Minibinder substitutions against a Thermoproteota adenylate kinase

The target was adenylate kinase from Thermoproteota.

Target sequence: MRHPFKVVVVTGVPGVGKTTVIKELQGLAEKEGVKLHIVNFGSFMLDTAVKLGLVEDRDKIRTLPLRRQLELQREAAKRIVAEASKALGGDGVLIIDTHALVKTVAGYWPGLPKHVLDELKPDMIAVVEASPEEVAARQARDTTRYRVDIGGVEGVKRLMENARAASIASAIQYASTVAIVENREGEAAKAAEELLRLIKNL

Starting binder sequence: SKSLEENVKAMDEIIKNDPSMNDEEKERGNDSIRFLAKSEDGLLEKLIREAKSEESIKKMFKDYFGVDPSKALLSLLVLVISELNQ

Here is the predicted structure of the unmutated complex.
Amino acid sequence: MRHPFKVVVVTGVPGVGKTTVIKELQGLAEKEGVKLHIVNFGSFMLDTAVKLGLVEDRDKIRTLPLRRQLELQREAAKRIVAEASKALGGDGVLIIDTHALVKTVAGYWPGLPKHVLDELKPDMIAVVEASPEEVAARQARDTTRYRVDIGGVEGVKRLMENARAASIASAIQYASTVAIVENREGEAAKAAEELLRLIKNL
Amino acid sequence: SKSLEENVKAMDEIIKNDPSMNDEEKERGNDSIRFLAKSEDGLLEKLIREAKSEESIKKMFKDYFGVDPSKALLSLLVLVISELNQ
């Protein structure tokens, strides 16, 4: 059974401008009287681990065994839903900002594993995309995170294809809609308008 | 002999009655115990049955999670396990 409020996961490859689109969405929803509760999943998970005393320092969470990270991910998902229920009541929209793919020591995992989806029960998975050329250029400018060869535009295209495929596979599990939201350079507000239009049809 | 749920309820009472913790610390402590009670491989049950000292609690936690617990959580675990086993 789905939650009384709508649940929308927003994902995208690093460099697509997802954060800007979400910020524009928040402004539009406010103007149109749509209640949003916005959560970054990774940040919430790290804060939860510190609160629970599992680590003193957020930096040590990445050293947890992968199965322990899954337990924490499930717990974070439960707490996100509980906070959204309190904030939204019986209507409104929970927006979850998360990763399409999660880099791990054992390879890439979907950002929405079964135990997380079981808690979130998403109505929509929105994939924010931009041109591979724009994404590659933005990643190249971020010298602090992208020292490893990403493979340029072709590498970005493959990552975007894999992220879309992972998002569709996750959507199938809960019969979520999949929204592909194009964020063209300088047009984040248009992307947010399209996303809000789609959300209103849930 | 006691179920995990009975032991967790007893730990709730130990935390509730501890005069050294404020309300926020008690809420965090209860929260942490509830989380550990859900561990897939029964960490809290093993701690209750087998832990004999602060060092054994720390070692068993590290074996499970791969890292040391916070000082606050370690102190809490020492308290509730020692009181439960008295």
């Amino acid at each position: 059974m789905r939650h009384p409020f709508k649940v929308v996961v927003v994902t995208g490859v690093p460099g697509v401008g997802k954060t800007t689109v979400i910020k524009e969405l928040q402004g539009l929803a406010e103007k149109e009287g749509v209640k949003l509760h916005i959560v970054n999943f990774g940040s919430f998970m790290l804060d939860t681990a510190v609160k629970l005393g599992l680590v003193e320092d957020r930096d040590k969470i990445r050293t947890l065994p992968l199965r322990r990270q899954l337990e924490l991910q499930r717990e974070a998902a439960k707490r996100i839903v509980a906070e959204a229920s309190k904030a939204l009541g019986g209507d409104g929209v929970l927006i979850i900002d998360t990763h399409a793919l999660v880099k791990t020591v054992a390879g890439y995992w979907p950002g929405l594993p079964k135990h997380v989806l079981d808690e979130l029960k998403p109505d929509m998975i929105a994939v924010v995309e931009a041109s591979p050329e724009e994404v590659a250029a933005r990643q190249a400018r971020d010298t602090t995170r992208y020292r490893v060869d990403i493979g340029g535009v072709e590498g970005v295209k493959r990552l975007m294809e894999n992220a879309r495929a992972a998002s569709i596979a996750s959507a199938i599990q809960y019969a979520s809609t999949v929204a592909i939201v194009e964020n063209r350079e300088g047009e984040a507000a248009k992307a947010a308008e399209e996303l809000l239009r789609l959300i209103k049809n849930l | 002999s006691k179920s995990l749920e009975e032991n967790v309820k007893a730990m709730d009472e130990i935390i509730k009655n501890d005069p050294s913790m404020n309300d926020e610390e008690k809420e965090r402590g209860n929260d942490s115990i509830r989380f550990l009670a859900k561990s897939e491989d029964g960490l809290l049950e093993k701690l209750i049955r087998e832990a004999k000292s602060e060092e054994s609690i720390k070692k068993m936690f590290k074996d499970y999670f791969g890292v040391d617990p916070s000082k606050a959580l370690l102190s809490l675990l020492v308290l509730v396990i020692s009181e439960l086993n008295q």

All structures and binding outcomes described here were computed, and none was measured in an experiment.

1. The binder substitutions Asp41→Ser and Phe61→His gave a variant that ranked higher than the starting design. In helix 4, Phe61 had rested against the target's Leu54; histidine kept that contact and added a hydrogen bond to the leucine's backbone. Loop position 41 gave up its salt bridge with target Arg68. The new bond may have outweighed that loss, although neither substitution was tried alone. Both were carried forward as the running best.

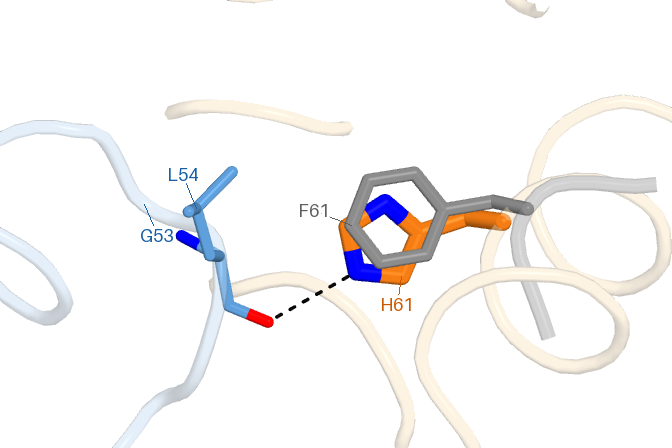
Phe61→His beside target Gly53 and Leu54, with the old side chain in gray, the new one in orange and target residues in blue. Only one of the repeated predictions is pictured each time, with dashes for its possible hydrogen bonds; the description keeps to bonds found in a majority of the models.

2. With Phe65→Ile and Asp68→Arg, predicted affinity stayed about the same. In helix 4, isoleucine only grazed target Leu54 and Arg68, against which the phenyl ring had packed. The new loop arginine formed a salt bridge and a main-chain hydrogen bond with target Glu56, which the aspartate had hardly reached. Better charge pairing may have offset poorer packing. The running best was unchanged.

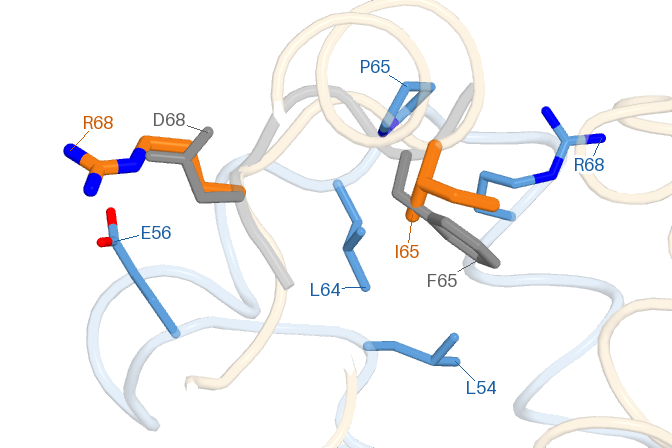
Phe65→Ile and Asp68→Arg with target Leu54, Glu56, Leu64, Pro65 and Arg68.

3. Glu40→His and Tyr64→Glu produced a better predicted binder. Loop residue Glu40 had hydrogen-bonded to target Glu71 through its backbone, at the cost of bringing like charges together; histidine packed there instead. In helix 4, Glu64 lost the tyrosine's hydrogen bonds to target Arg68 and Glu71, while the backbone of binder Asp63 gained one to that arginine. Reduced repulsion or an acid in the arginine's vicinity could explain the gain. The variant became the running best.

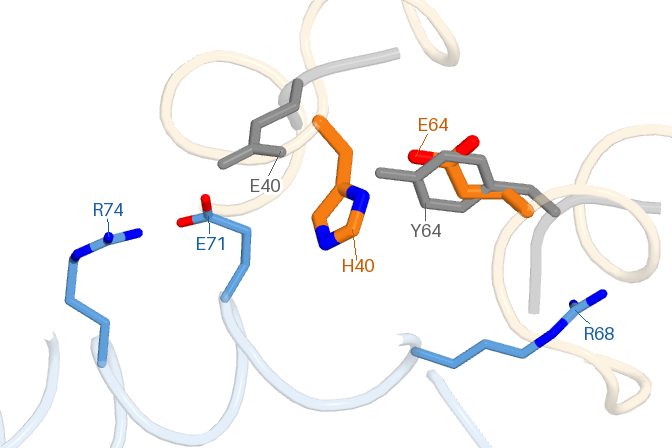
Tyr64→Glu and Glu40→His near target Arg68, Glu71 and Arg74.

4. Asp31→Leu together with Lys71→Asn ranked far lower than the running best. Asp31, in helix 2, had formed a salt bridge with target Arg79, whereas leucine merely brushed target Lys51 and Leu52. Position 71, in helix 5, kept its backbone hydrogen bond to target Glu56. The missing charge pair was therefore the likelier cause, though binder His61 also lost its bond to target Leu54. Neither substitution was kept.

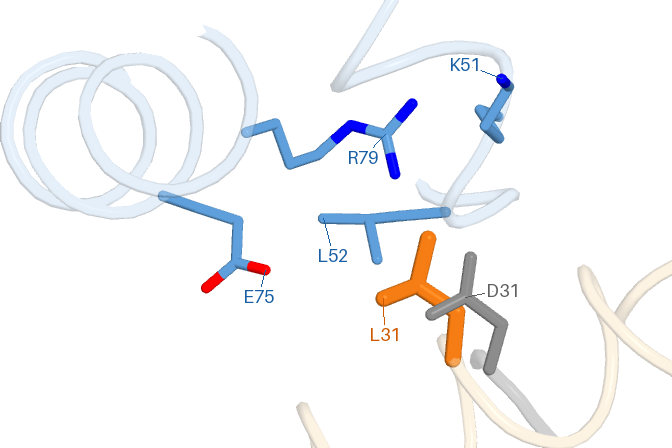
Asp31→Leu with target Lys51, Leu52, Glu75 and Arg79.

5. After Lys38→Asn and Glu64→Tyr, predicted affinity decreased. Lys38, in helix 2, had sat near the like charge of target Lys78, and asparagine made no lasting contact. The restored tyrosine packed against target Arg68 and bonded to it through the backbone, but binder His61 and Asp63 lost their hydrogen bonds to the target. The added packing apparently did not cover those losses, and the variant was dropped.

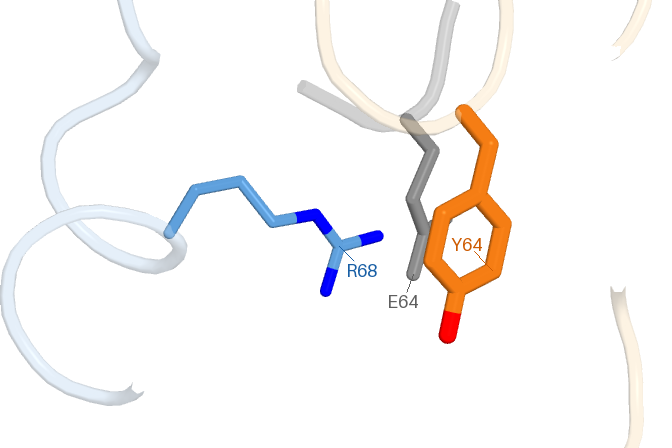
Glu64→Tyr next to target Arg68.

6. The variant carrying Asn30→Ser and Asp31→Glu, both in helix 2, was less likely to bind, by the model. Position 30 had no stable target contact before or after, and glutamate preserved the salt bridge with target Arg79. The contacts did not explain the decline, and the running best stood.

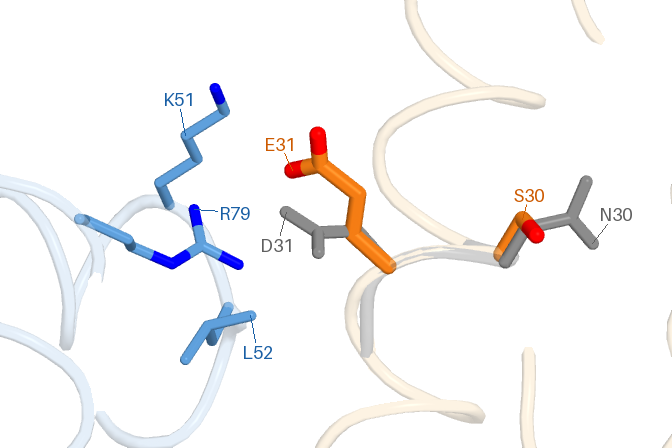
Asp31→Glu and Asn30→Ser with target Lys51, Leu52 and Arg79.

7. Glu64→Phe and Asp68→Asn made a much poorer predicted binder. Phenylalanine lay against target Arg68, and asparagine hydrogen-bonded to target Glu56, both closer contacts than before. Meanwhile, binder Asp63 lost its bond to target Arg68, and binder Val67 and Ser70 stopped packing against target Leu64 and Glu56, respectively. These exchanges did not readily account for so large a fall, although, as in variant 5, an aromatic ring had replaced the acid at position 64. The pair was discarded.

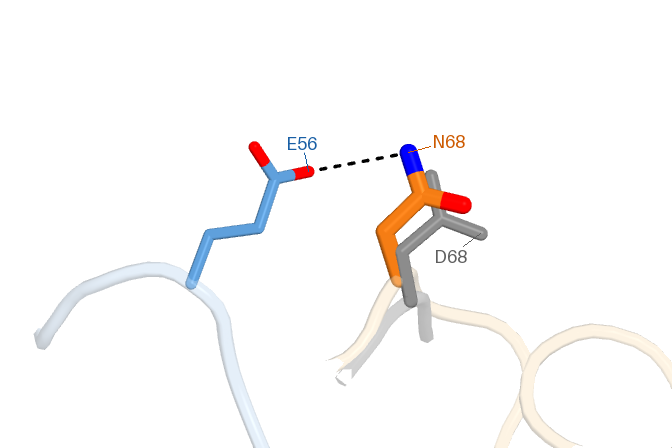
Asp68→Asn beside target Glu56.

8. Combining Phe35→Lys with Phe65→Tyr sharply decreased predicted affinity. The variant could not be placed reliably on the target, so its contacts were unknown. Phe35, in helix 2, had covered target Leu52, Leu54 and Glu75, and binder Phe65 had also leaned on that Leu54. A charged lysine would plausibly suit the leucine patch poorly, but this variant alone could not separate the two substitutions. It was not carried forward.

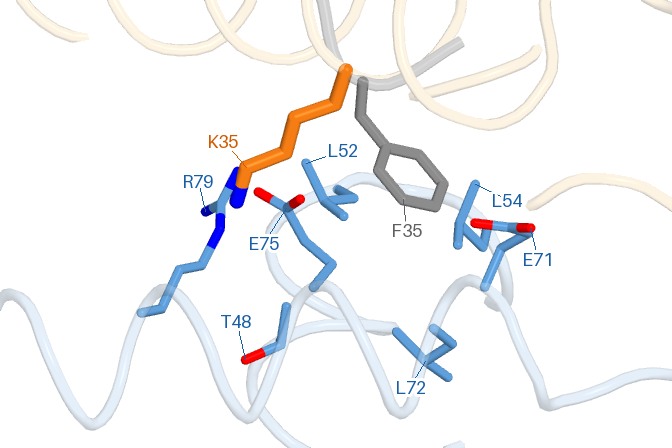
Phe35→Lys, laid onto the earlier design's pose, with target residues including Leu52, Leu54, Leu72 and Glu75.

9. The loop substitutions Val67→Phe and Ser70→Val ranked far lower, with no dependable bound arrangement. Val67 had fitted against target Val55, Lys60 and Leu64. Ser70 had packed against target Gly53 and Glu56 and shared a main-chain hydrogen bond with the glycine. A bulky ring or a branched side chain may have kept this loop from lying close to the target. The running best was retained.

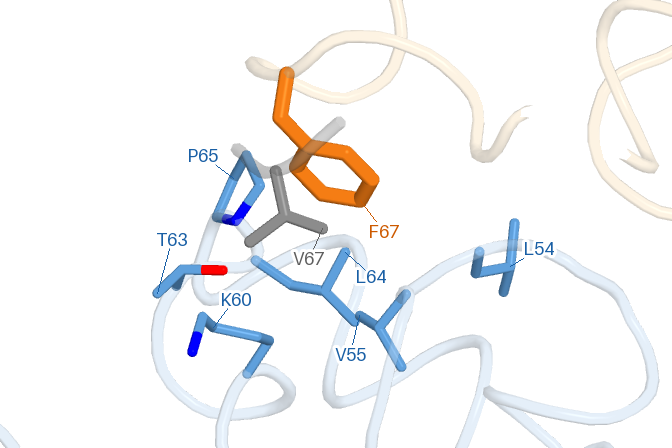
Val67→Phe among target Leu54, Val55, Lys60, Thr63, Leu64 and Pro65.

10. With Pro69→Ile and Ser70→Asn in the same loop, the model judged binding much less likely. Proline had lightly touched target Gly53 and Leu54, and isoleucine made no persistent contact. Asparagine bonded to the backbone of target Val55, but the main-chain bond to target Gly53 disappeared, and binder His61 came away from target Leu54. Losing proline's rigidity or serine's small size may have shifted the loop. Both substitutions were dropped.

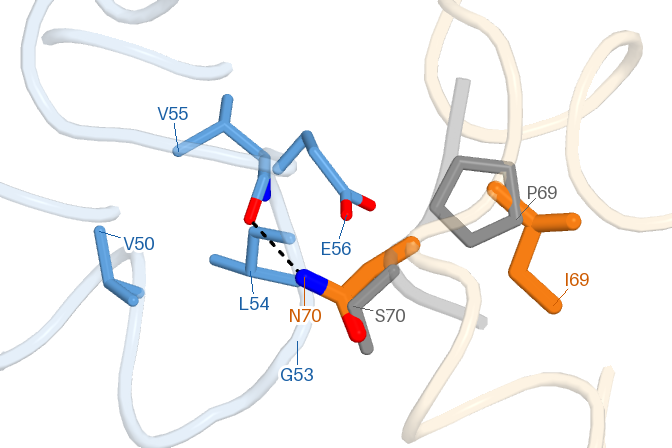
Ser70→Asn and Pro69→Ile with target Val50, Gly53, Leu54, Val55 and Glu56.

11. Asp31→Met plus Gly66→Tyr yielded a far poorer predicted binder, whose position on the target was uncertain. Methionine had no charge with which to replace the aspartate's salt bridge to target Arg79. Loop residue Gly66 had just skimmed target Leu64 and Arg68, and tyrosine might have crowded them or strained the turn. Either change could have been responsible, and neither was kept.

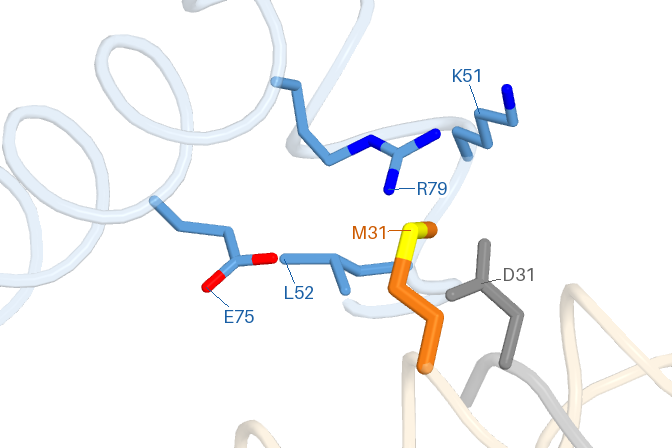
Asp31→Met near target Lys51, Leu52, Glu75 and Arg79.

12. Arg28→Tyr and Ser39→Arg brought a large decrease in predicted affinity. Tyrosine packed against target Lys51, which Arg28 had scarcely reached. Loop residue Ser39 had nestled against target Glu71, whereas its replacement put a positive charge near target Arg74 and Lys78. Binder His61 also lost its hold on target Leu54. Charge repulsion was a plausible contributor, and the running best did not change.

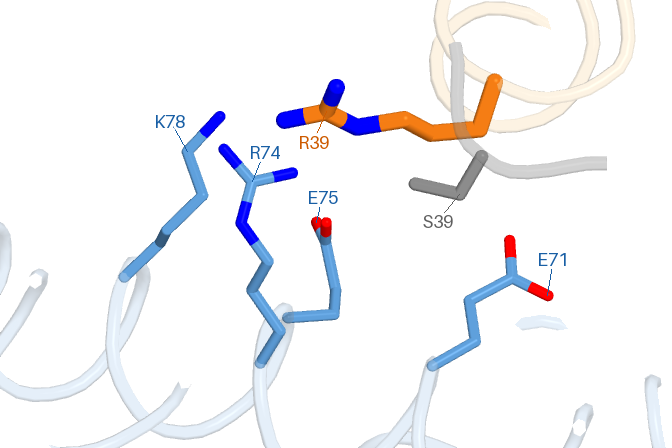
Ser39→Arg with target Glu71, Arg74, Glu75 and Lys78.

13. His40→Glu and Phe65→Tyr increased predicted affinity. Tyrosine extended the packing at position 65 from target Leu54 to target Leu64 and Arg68, and the restored Glu40 regained its backbone bond to target Glu71. Binder Ser39 also hydrogen-bonded to that glutamate, while target Arg68 gained packing from binder Ser41 and a salt bridge with binder Glu64. This broader network probably underlay the gain, and the variant became the running best. In hindsight, Lys35 was the likelier culprit in variant 8, and His40 may not have driven variant 3.

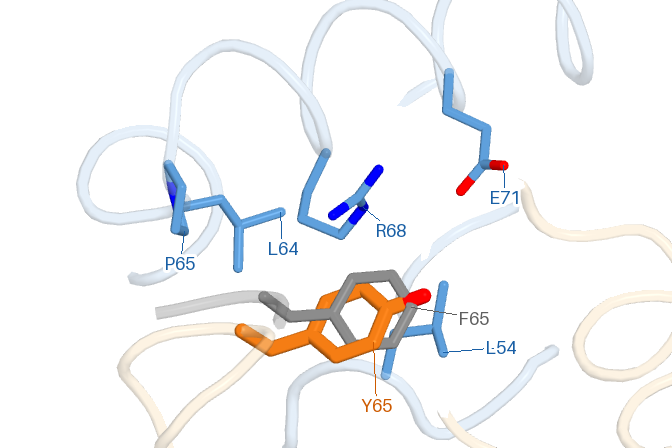
Phe65→Tyr among target Leu54, Leu64, Pro65, Arg68 and Glu71.

14. Asp31→Gln paired with Ser70→Arg was far less likely to bind, by the model, and no trustworthy complex emerged. Neutral glutamine could not reproduce the salt bridge with target Arg79, and arginine brought a long side chain where serine had lain close to target Gly53 and Glu56. Both positions had featured in earlier steep declines, so either could have mattered. The variant was set aside.

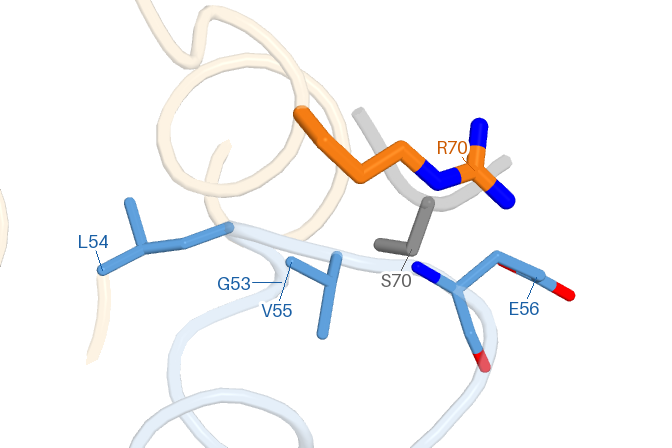
Ser70→Arg, laid onto the earlier design's pose, with target Gly53, Leu54, Val55 and Glu56.

15. A variant with Ser39→Arg and Lys71→His ranked lower than the running best. Arginine gave up serine's hydrogen bond to target Glu71 and made only glancing contacts. Its binder neighbours suffered too: Lys38 lost a salt bridge with target Glu75, and Glu40 its backbone bond to target Glu71. Histidine preserved the backbone bond to target Glu56, which pointed to position 39 as the more probable cause. Neither change was adopted.

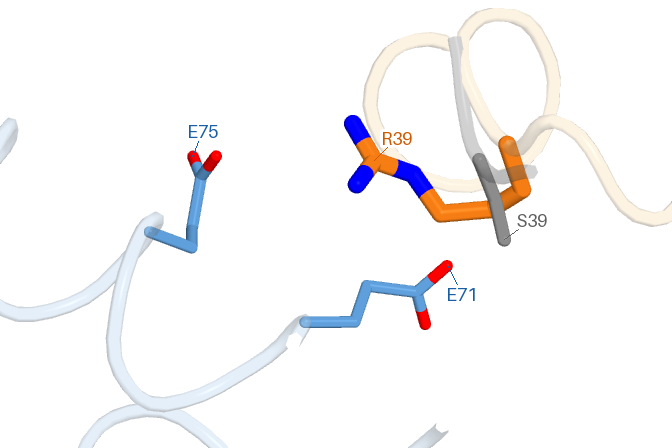
Ser39→Arg beside target Glu71 and Glu75.

16. Asn30→Ser and Tyr65→Phe resulted in a poorer predicted binder. Phenylalanine still packed against target Leu54, Leu64 and Arg68, but binder Glu64 lost its salt bridge to that arginine, suggesting an indirect role for the tyrosine hydroxyl. Ser30 again made no lasting contact, yet it had also been present in the decline of variant 6 and could not be ruled out. The running best kept Asn30 and Tyr65.

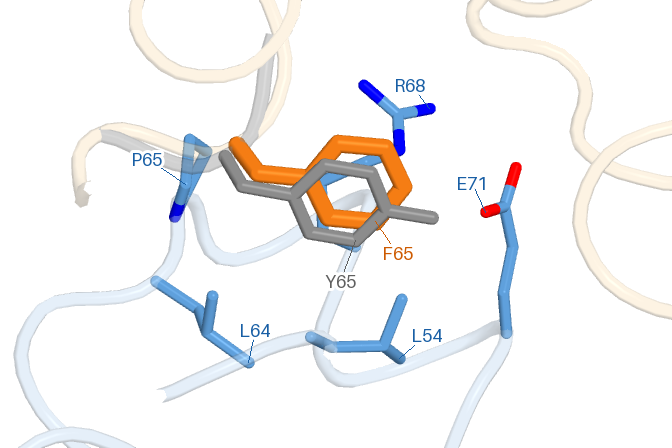
Tyr65→Phe with target Leu54, Leu64, Pro65, Arg68 and Glu71.

17. On introduction of Ser32→Pro and His61→Leu, predicted affinity decreased. Ser32 had hydrogen-bonded to the backbone of target Leu52; proline only packed there and may also have distorted helix 2. Leucine at position 61 retained neither the histidine's packing nor its hydrogen bond with target Leu54. The loss of side chains able to bond to the target's backbone was a reasonable explanation, and the pair was rejected.

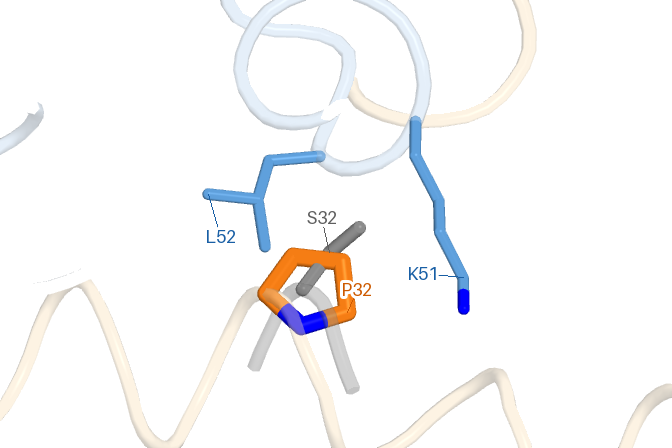
Ser32→Pro next to target Lys51 and Leu52.

18. Ser41→Asn with Leu73→Val ranked far lower. Loop position 41 still rested against target Arg68, and position 73, in helix 5, against target Gly53. Binder Glu40 lost its backbone bond to target Glu71, but otherwise the contacts offered little explanation for a drop of this size. The substitutions were not kept.

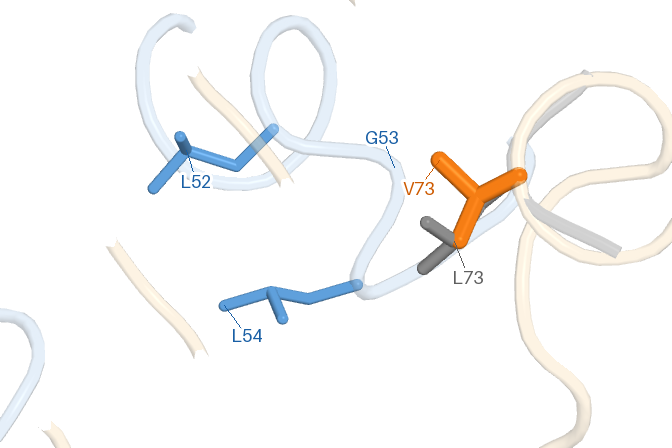
Leu73→Val near target Leu52, Gly53 and Leu54.

The best design overall was variant 13, which ranked far higher than the starting design and had a confidently predicted interface. It carried Asp41→Ser, Phe61→His, Tyr64→Glu and Phe65→Tyr, position 40 having returned to glutamate.

Final binder sequence: SKSLEENVKAMDEIIKNDPSMNDEEKERGNDSIRFLAKSESGLLEKLIREAKSEESIKKMHKDEYGVDPSKALLSLLVLVISELNQ

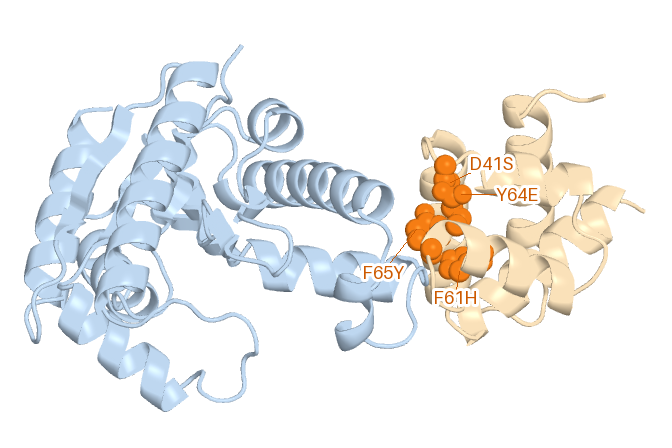
The final complex, with the target in pale blue, the binder in pale orange and the side chains that differ from the start as orange spheres.

The predictions favored a binder that covered the target's leucines with aromatic rings and hydrogen-bonded to the adjoining backbone. Binder Phe35 and Tyr65 together covered target Leu52, Leu54 and Leu64. Binder Ser32 and His61 offered polar side chains to the backbone of target Leu52 and Leu54, while the small Ser70 paired its main chain with target Gly53. Binder Val67 and Leu73 added aliphatic packing, and position 71 bonded to target Glu56 through its backbone with each side chain tried.

Around this patch, the predictions favored complementary charges: binder Asp31 opposite target Arg79, binder Glu64 opposite target Arg68, and binder Lys38 opposite target Glu75. Serines at binder positions 39 and 41 fitted against target Glu71 and Arg68. Changes to avoid, on this evidence, included replacing Asp31, introducing proline at 32, lysine at 35, arginine at 39 or leucine at 61, returning an aromatic ring to 64, enlarging 67 or 70, and shortening 73. Because every variant carried two substitutions, each of these single-position preferences remained an inference.